# Mutations in a minibinder against an HPF/RaiA family ribosome-associated protein

Target, an HPF/RaiA family protein from a Saprospiraceae bacterium: MMTVSIQSVHFDADQKLLNYIESKVQSLSRLLKGHKIHARIVLRLEKVSRIQDKIVEIIVDLPKKTCIAKSINKSFDKALAEALGSLKMQARKHMDKLQNE

Starting design, a 74-residue minibinder: MLEIVTNEDHFIRIAPDPDDPGAHIVDFFDRRTRAMLLRYQFKDGRFTPTEAVAPGLIPLARELMDEDVYDLLQ

The predicted pose of the binder on its target:
């Protein structure tokens, strides 16, 4: 199944946020059919911006490819949704290509 | 703002265009140097080039935008 690690850089993310992120990232598991996949999520606050200062970076190690997406937005949930949506599209395309080998 | 890694050498940055509501700026970057190589505007389902620092990369950028960006912005 899929494993998820979440790191917050220079701030303390509360448990509600961490649980939310893990729950959302677990939706990738349906694309991974039998493969063991690890997702690493990095949360940052941008020091120089006060408007769009929430950063989510997602790194997913698929078979034969590492997918990376990073988003900055007004909130962690919007940044997460944007980055995760991109990764789902990348992962679907890659896993479909592997099935055709 | 969204950044996606398209291959080992490049990434794409996507953000709303501050000067044109409803449009997005789509920039093609060197991953190592983080230098901007190409800039496009996406509006009404179309990519329009606005800057080309490395015009030899236009064919690759068009391929990657069609594969990785078009559907994100629909």
């Amino acid at each position: 199944m899929m494993t998820v690690s979440i790191q917050s850089v220079h701030f303390d993310a509360d448990q509600k946020l961490l649980n939310y992120i893990e729950s959302k990232v677990q939706s990738l598991s349906r694309l991974l059919k039998g493969h063991k996949i690890h997702a690493r999520i990095v949360l940052r606050l941008e020091k120089v911006s006060r408007i769009q200062d929430k950063i989510v970076e997602i790194i997913v190690d698929l078979p034969k490819k590492t997918c990376i997406a990073k988003s900055i937005n007004k909130s962690f949930d919007k940044a997460l949704a944007e980055a995760l949506g991109s990764l789902k599209m990348q992962a679907r395309k890659h896993m479909d290509k592997l099935q055709n080998e | 703002m969204l950044e996606i890694v398209t291959n080992e050498d490049h990434f794409i940055r996507i953000a709303p265009d501050p000067d044109d509501p409803g449009a997005h700026i789509v920039d093609f970057f060197d991953r190592r140097t983080r230098a901007m190589l190409l800039r496009y505007q996406f509006k009404d389902g179309r990519f329009t080039p606005t800057e080309a620092v490395a015009p030899g990369l236009i064919p690759l950028a068009r391929e990657l935008m069609d594969e990785d960006v078009y559907d994100l912005l629909q």

The site spans a target strand and helix. The binder's first strand pairs with the target strand through backbone hydrogen bonds from binder M1, E3 and V5 to target I72, K70 and I68, respectively. Binder L2, D71 and L72 cover the helix around target E82, S86 and M89. Binder D68 forms a salt bridge with target K93, while binder R34 lies near the like-charged target K70.

All structures and binding changes are a computational model's predictions, not measurements.

## F28L and D71E

Binder F28, in the third strand, has no steady target contact, while D71, in the first helix, rests on target M89. With both mutations in place, the binder is predicted to outperform the starting design. E71 keeps the M89 contact and adds a salt bridge to target K93, while L28 stays off the interface. Either mutation could be responsible, and both are carried forward.

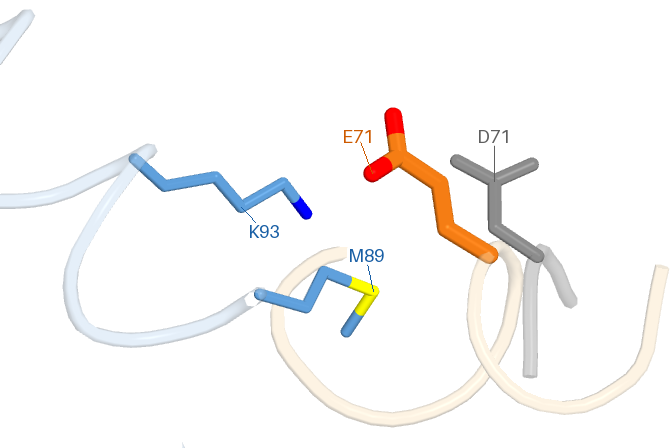
D71E beside target M89 and K93, with the old side chain in gray, the new one in orange and target residues in blue. In every panel, a dashed line is a polar contact in that particular model; the description keeps to bonds found in a majority of the models.

## V5A and L72M

Binder V5 pairs with and packs against target I68, and L72, in the helix, touches target S86 and M89. The predicted grip of this candidate loosens relative to the best design so far, and it is dropped. The binder can no longer be placed reliably. Alanine may cover I68 too thinly, or flexible methionine may fit the helix less well.

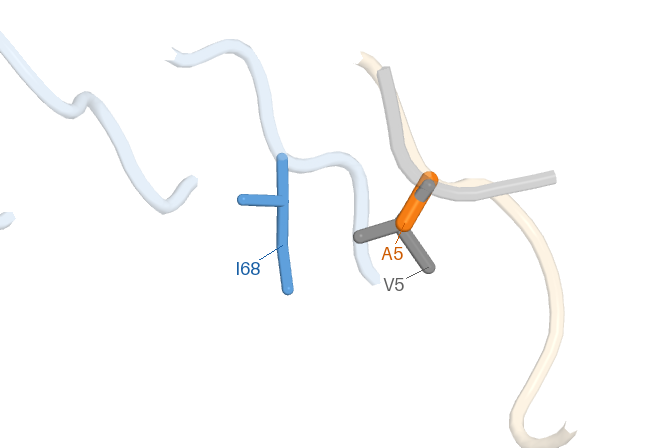
V5A beside target I68.

## A15Q and L72P

Binder A15, in the second strand, makes no lasting target contact, whereas L72 lies against target S86 and M89. Predicted binding under these mutations is severely impaired, and neither is kept. No dependable bound arrangement emerges. Proline lacks the backbone hydrogen that a helix uses for bonding, making L72P the likelier cause, though it is not tested alone.

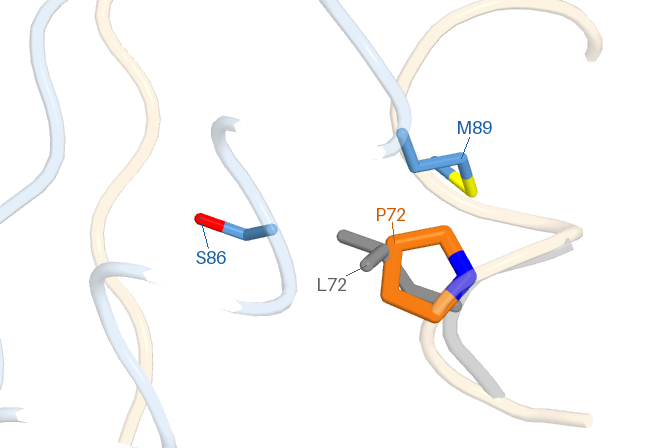
L72P laid onto the earlier design's pose, with target S86 and M89.

## I4V

Binder I4, in the pairing strand, packs against target A69. The I4V mutant is expected to bind less avidly than the best design so far, so isoleucine stays. The candidate's position on the target is uncertain. Valine suits a strand but is one carbon smaller, which suggests that side-chain reach matters here.

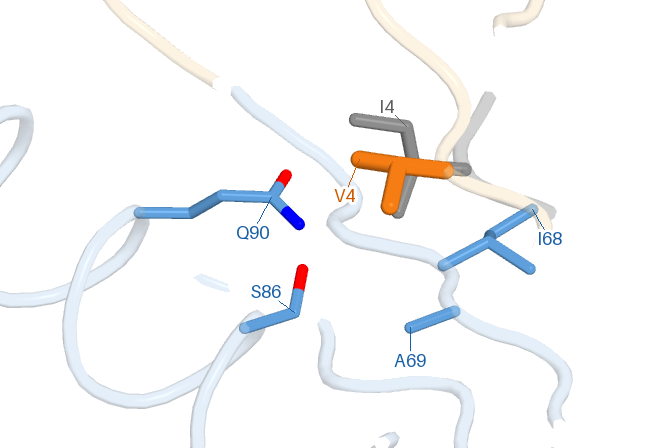
I4V with target I68, A69, S86 and Q90.

## E71D

Binder E71 touches target M89 and forms a salt bridge with target K93. In terms of predicted binding, returning to aspartate is neither a gain nor a loss, and E71 is retained. D71 makes both contacts here, so either acid appears adequate. This hints that F28L contributes to the earlier gain, although no contact explains how.

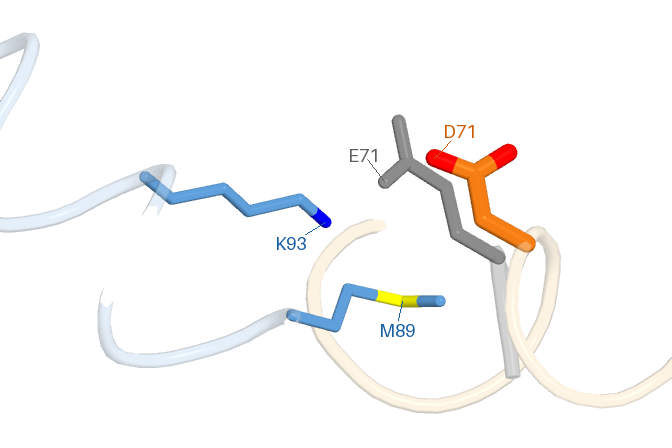
E71D beside target M89 and K93.

## M1F

Binder M1 begins the pairing strand, bonding to the backbone of target I72 and resting against that residue. With M1F in place, the binder is predicted to underperform the best design so far by a wide margin, and M1 stays. The model finds no convincing placement. A rigid ring may not fit where flexible methionine does.

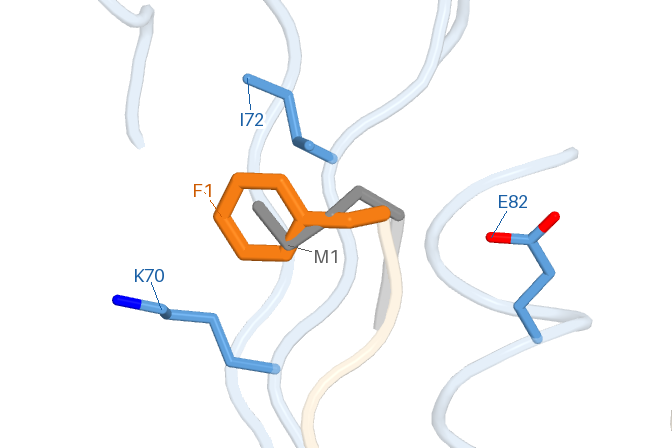
M1F with target K70, I72 and E82.

## T6V

Binder T6 follows the paired residues of the first strand and has no steady target contact. The modelled grip of the T6V variant tightens greatly, making it the best design so far. V6 also stays off the target, but binder L2 gains packing against target S86. Valine favors strand geometry and may steady the pairing segment, an indirect effect that the contacts cannot confirm.

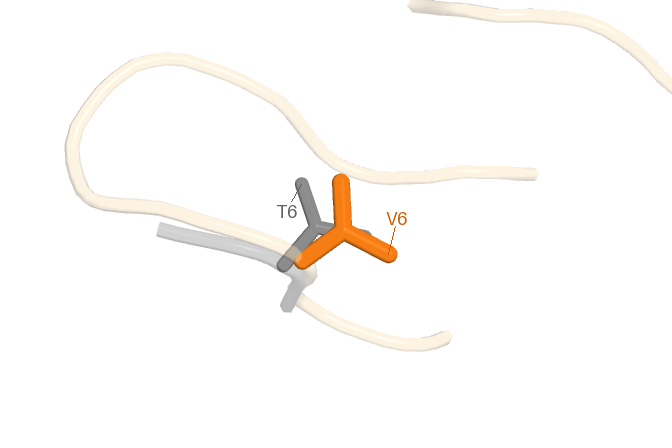
T6V, with no target residue close enough to be drawn.

## E3H

Binder E3 meets target K70 through backbone pairing, packing and a salt bridge. Computed binding under E3H is strongly impaired, and the candidate is set aside. Histidine keeps the pairing and packing but not the salt bridge. The likely cost is the loss of negative charge beside target K70, which also has the positive binder R34 nearby.

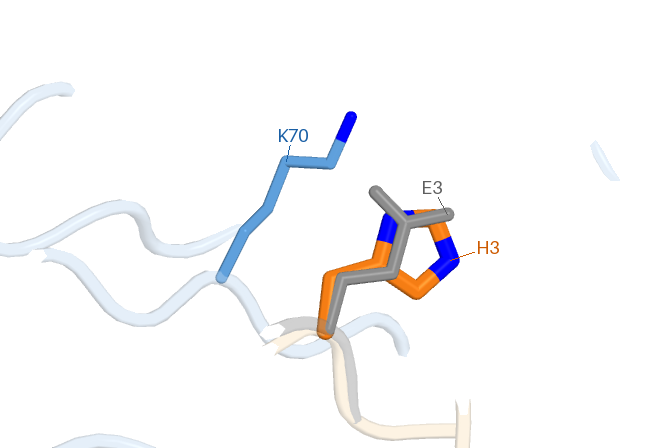
E3H beside target K70.

## V5Y and L72Y

Binder V5 sits on target I68, and binder L72 on target S86 and M89. The double mutant is expected to bind less avidly than the best design so far and is not kept. Both tyrosines preserve the old contacts, and Y72 also reaches target G85. Binder M1 gains a backbone hydrogen bond to target E82, but binder E3 loses its salt bridge to target K70. One or both rings may shift the strand unfavorably.

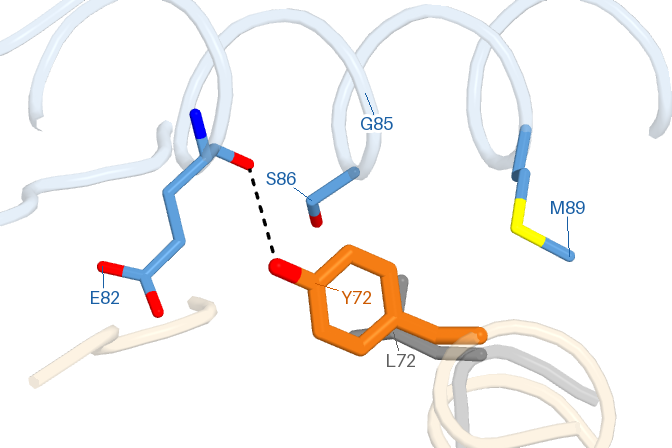
L72Y with target E82, G85, S86 and M89.

## M65D

Binder M65 lies in the helix without a consistent target contact. In terms of predicted binding, M65D is a large step backward, so methionine remains. D65 does not engage the target either, but contacts around it change. Binder E67 and E71 lose their bonds to target K93, while binder I4, E63 and L64 pick up target S86, K65 and M89, respectively. Methionine may help position the helix through internal packing that a charged residue cannot supply.

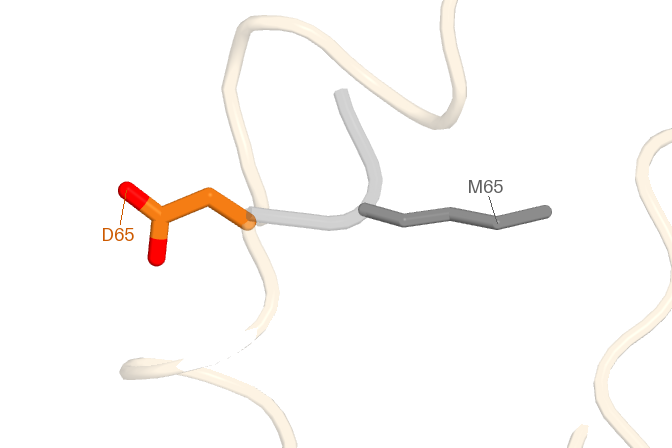
M65D, with no target residue near enough to show.

## R13E and A15S

Binder R13 and A15 belong to the second strand, and neither steadily touches the target. With R13E and A15S in place, the binder is predicted to underperform the best design so far, and both are discarded. The new residues also stay off the interface, so the contacts do not explain the loss.

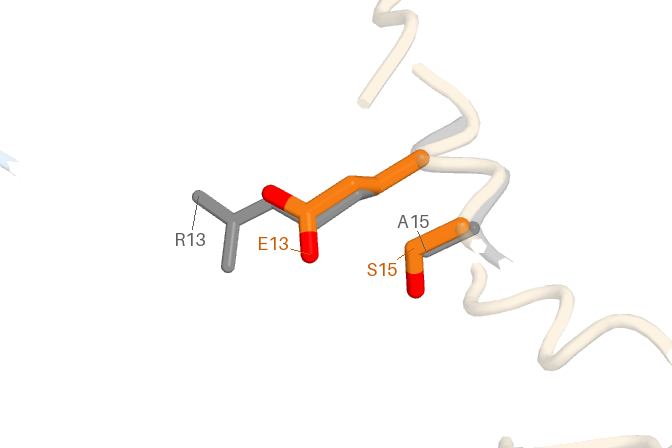
R13E and A15S, with no target residue close enough to be drawn.

## E3Y

Binder E3 pairs with target K70, packs against it and offsets its charge. The predicted grip of the E3Y variant loosens sharply, and glutamate stays. Tyrosine keeps the backbone bond and touches target K70 and I72, but the salt bridge disappears. Binder M1 and L2 also lose their packing on target I72 and S86, respectively. Aromatic surface seems a poor substitute for negative charge here.

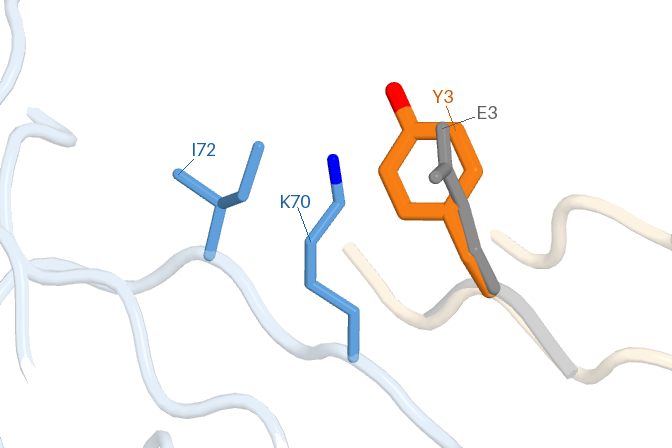
E3Y beside target K70 and I72.

## E71R

Binder E71 lies on target M89 and bridges to target K93. Modelled binding under E71R is impaired, and the mutation is dropped. Arginine keeps only the M89 contact. Binder E67 trades its backbone bond to K93 for a salt bridge, binder D68 also bridges to K93, and binder I4 reaches target S86. These additions apparently do not make up for placing a positive charge near target R92 and K93.

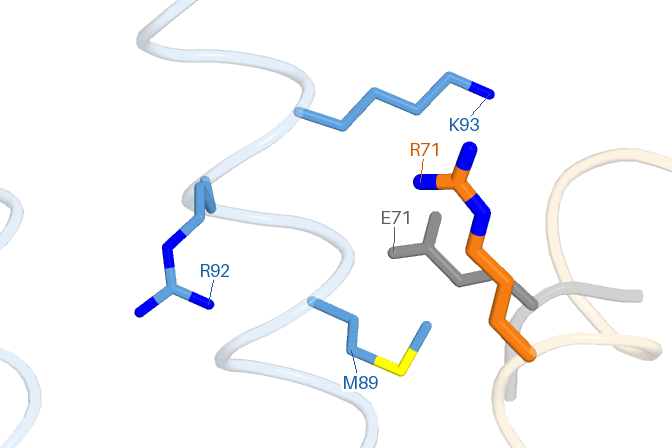
E71R with target M89, R92 and K93.

## D68Y

Binder D68, in the helix, has no steady target contact in the best design so far, despite its initial salt bridge. The D68Y mutant is expected to bind far more avidly and is carried forward. Tyrosine hydrogen-bonds to target K65 and packs against target Q90. Binder I4 replaces L2 on target S86, and binder L72 leaves target M89. The long, hydroxyl-tipped side chain probably helps by reaching both the target's helix and its strand.

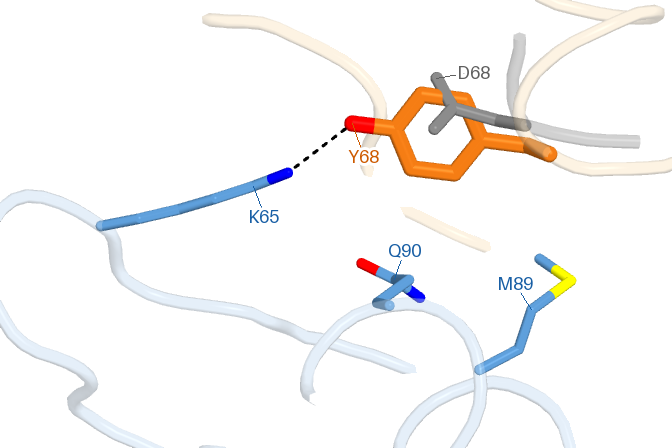
D68Y with target K65, M89 and Q90.

## E3D

Binder E3 holds target K70 by a backbone hydrogen bond and a salt bridge. In terms of predicted binding, E3D is neither a gain nor a loss, and E3 is retained. The shorter aspartate keeps the backbone bond without the salt bridge. Set against histidine and tyrosine, this suggests that nearby negative charge matters more than a direct ion pair.

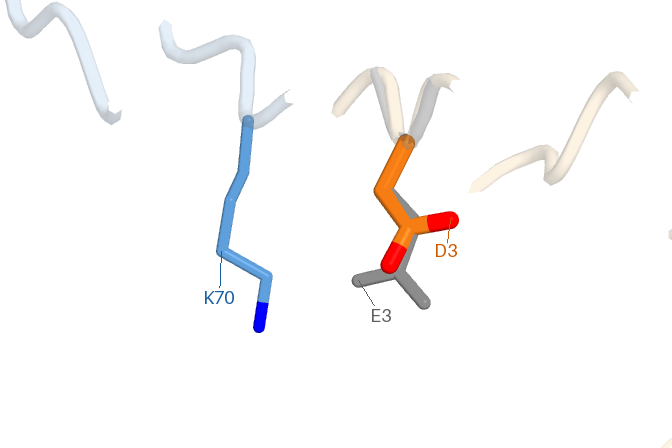
E3D beside target K70.

## L2I

Binder L2 extends from the first strand to target E82 and A83. With L2I in place, the binder is predicted to match the best design so far, which keeps its leucine. Isoleucine touches E82 but not A83, so the position appears to tolerate a differently branched hydrophobic residue of the same size.

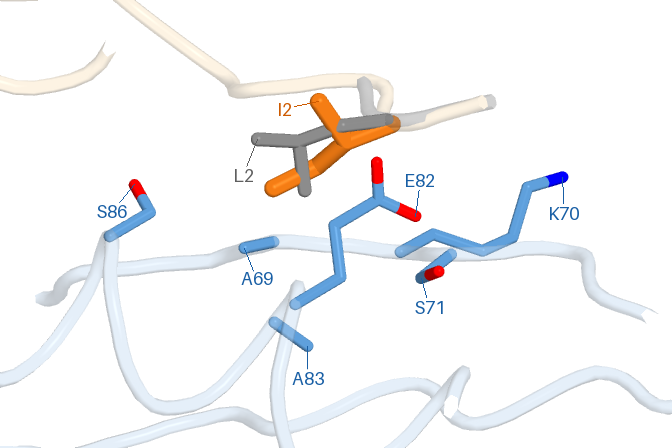
L2I with target A69, K70, S71, E82, A83 and S86.

## I4T and L72S

Binder I4 and L72 both rest on target S86. The computed grip of this candidate loosens, and neither mutation is kept. T4 touches target A69 and hydrogen-bonds to target Q90 and the backbone of target I68. S72 only grazes target M89, while binder L2 regains target S86. The new polar bonds may not repay the lost hydrophobic bulk, though the two mutations cannot be separated.

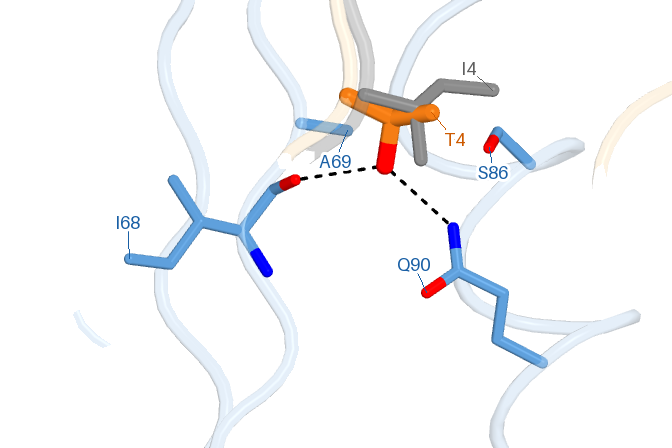
I4T with target I68, A69, S86 and Q90.

## E67V

Binder E67, in the helix, hydrogen-bonds to target K93 through its backbone. Predicted binding under E67V is preserved, and the design keeps E67. Valine makes the same bond, which probably explains why exchanging the side chain matters little.

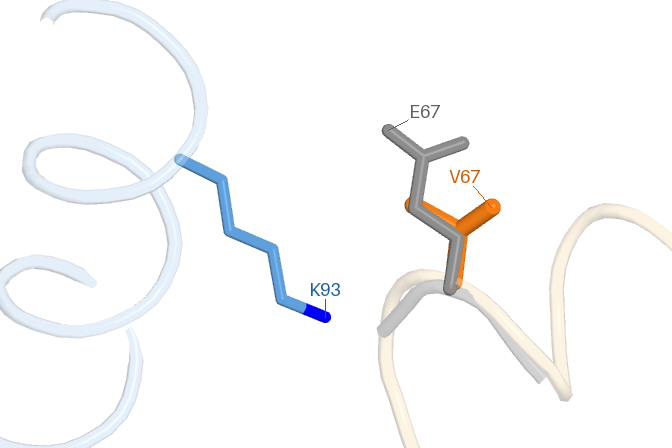
E67V beside target K93.

## E3R

Binder E3 makes its backbone bond and salt bridge with target K70. The E3R mutant is expected to bind far less avidly than the best design so far and is rejected. No reliable complex emerges. Arginine plausibly adds repulsion where target K70 and binder R34 already bring positive charges together.

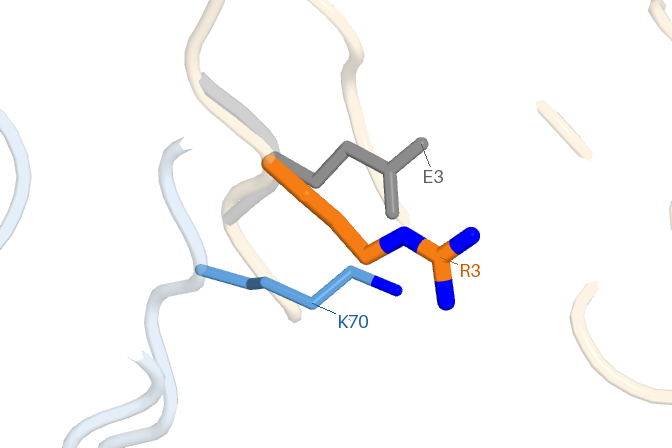
E3R laid onto the earlier design's pose, with target K70.

## The design with T6V, F28L, D68Y and D71E

The best design overall carries these four mutations: MLEIVVNEDHFIRIAPDPDDPGAHIVDLFDRRTRAMLLRYQFKDGRFTPTEAVAPGLIPLARELMDEYVYELLQ

It is predicted to bind far better than the starting design, and its interface is modelled with confidence.

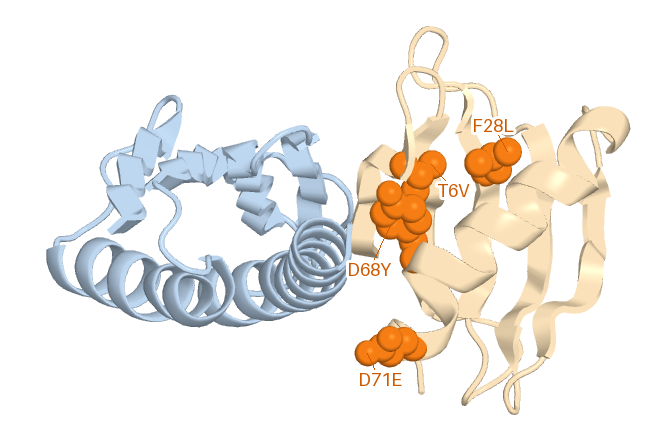
The whole final complex, with the target in pale blue, the binder in pale orange and side chains that differ from the start as orange spheres.

## What this target wants from a binder

The predictions favor a binder strand whose positions 1, 3 and 5 pair with the backbone of target I72, K70 and I68. Binder position 3 needs an acid, either glutamate or aspartate, whereas histidine, tyrosine and arginine are very costly. Its neighbors are best kept nonpolar: methionine rather than phenylalanine at 1, leucine or isoleucine at 2, and isoleucine rather than valine at 4.

On the binder helix, the predictions favor tyrosine at 68, reaching target K65 and Q90, and an acid rather than arginine at 71, beside target M89, R92 and K93. Binder position 67 bonds through its backbone and accepts valine. Every candidate replacing binder V5 or L72 fares worse, although each carries a second mutation.

Positions away from the interface also count. The predictions favor valine at binder position 6, possibly leucine at 28, and avoiding both aspartate at 65 and the R13E and A15S pair.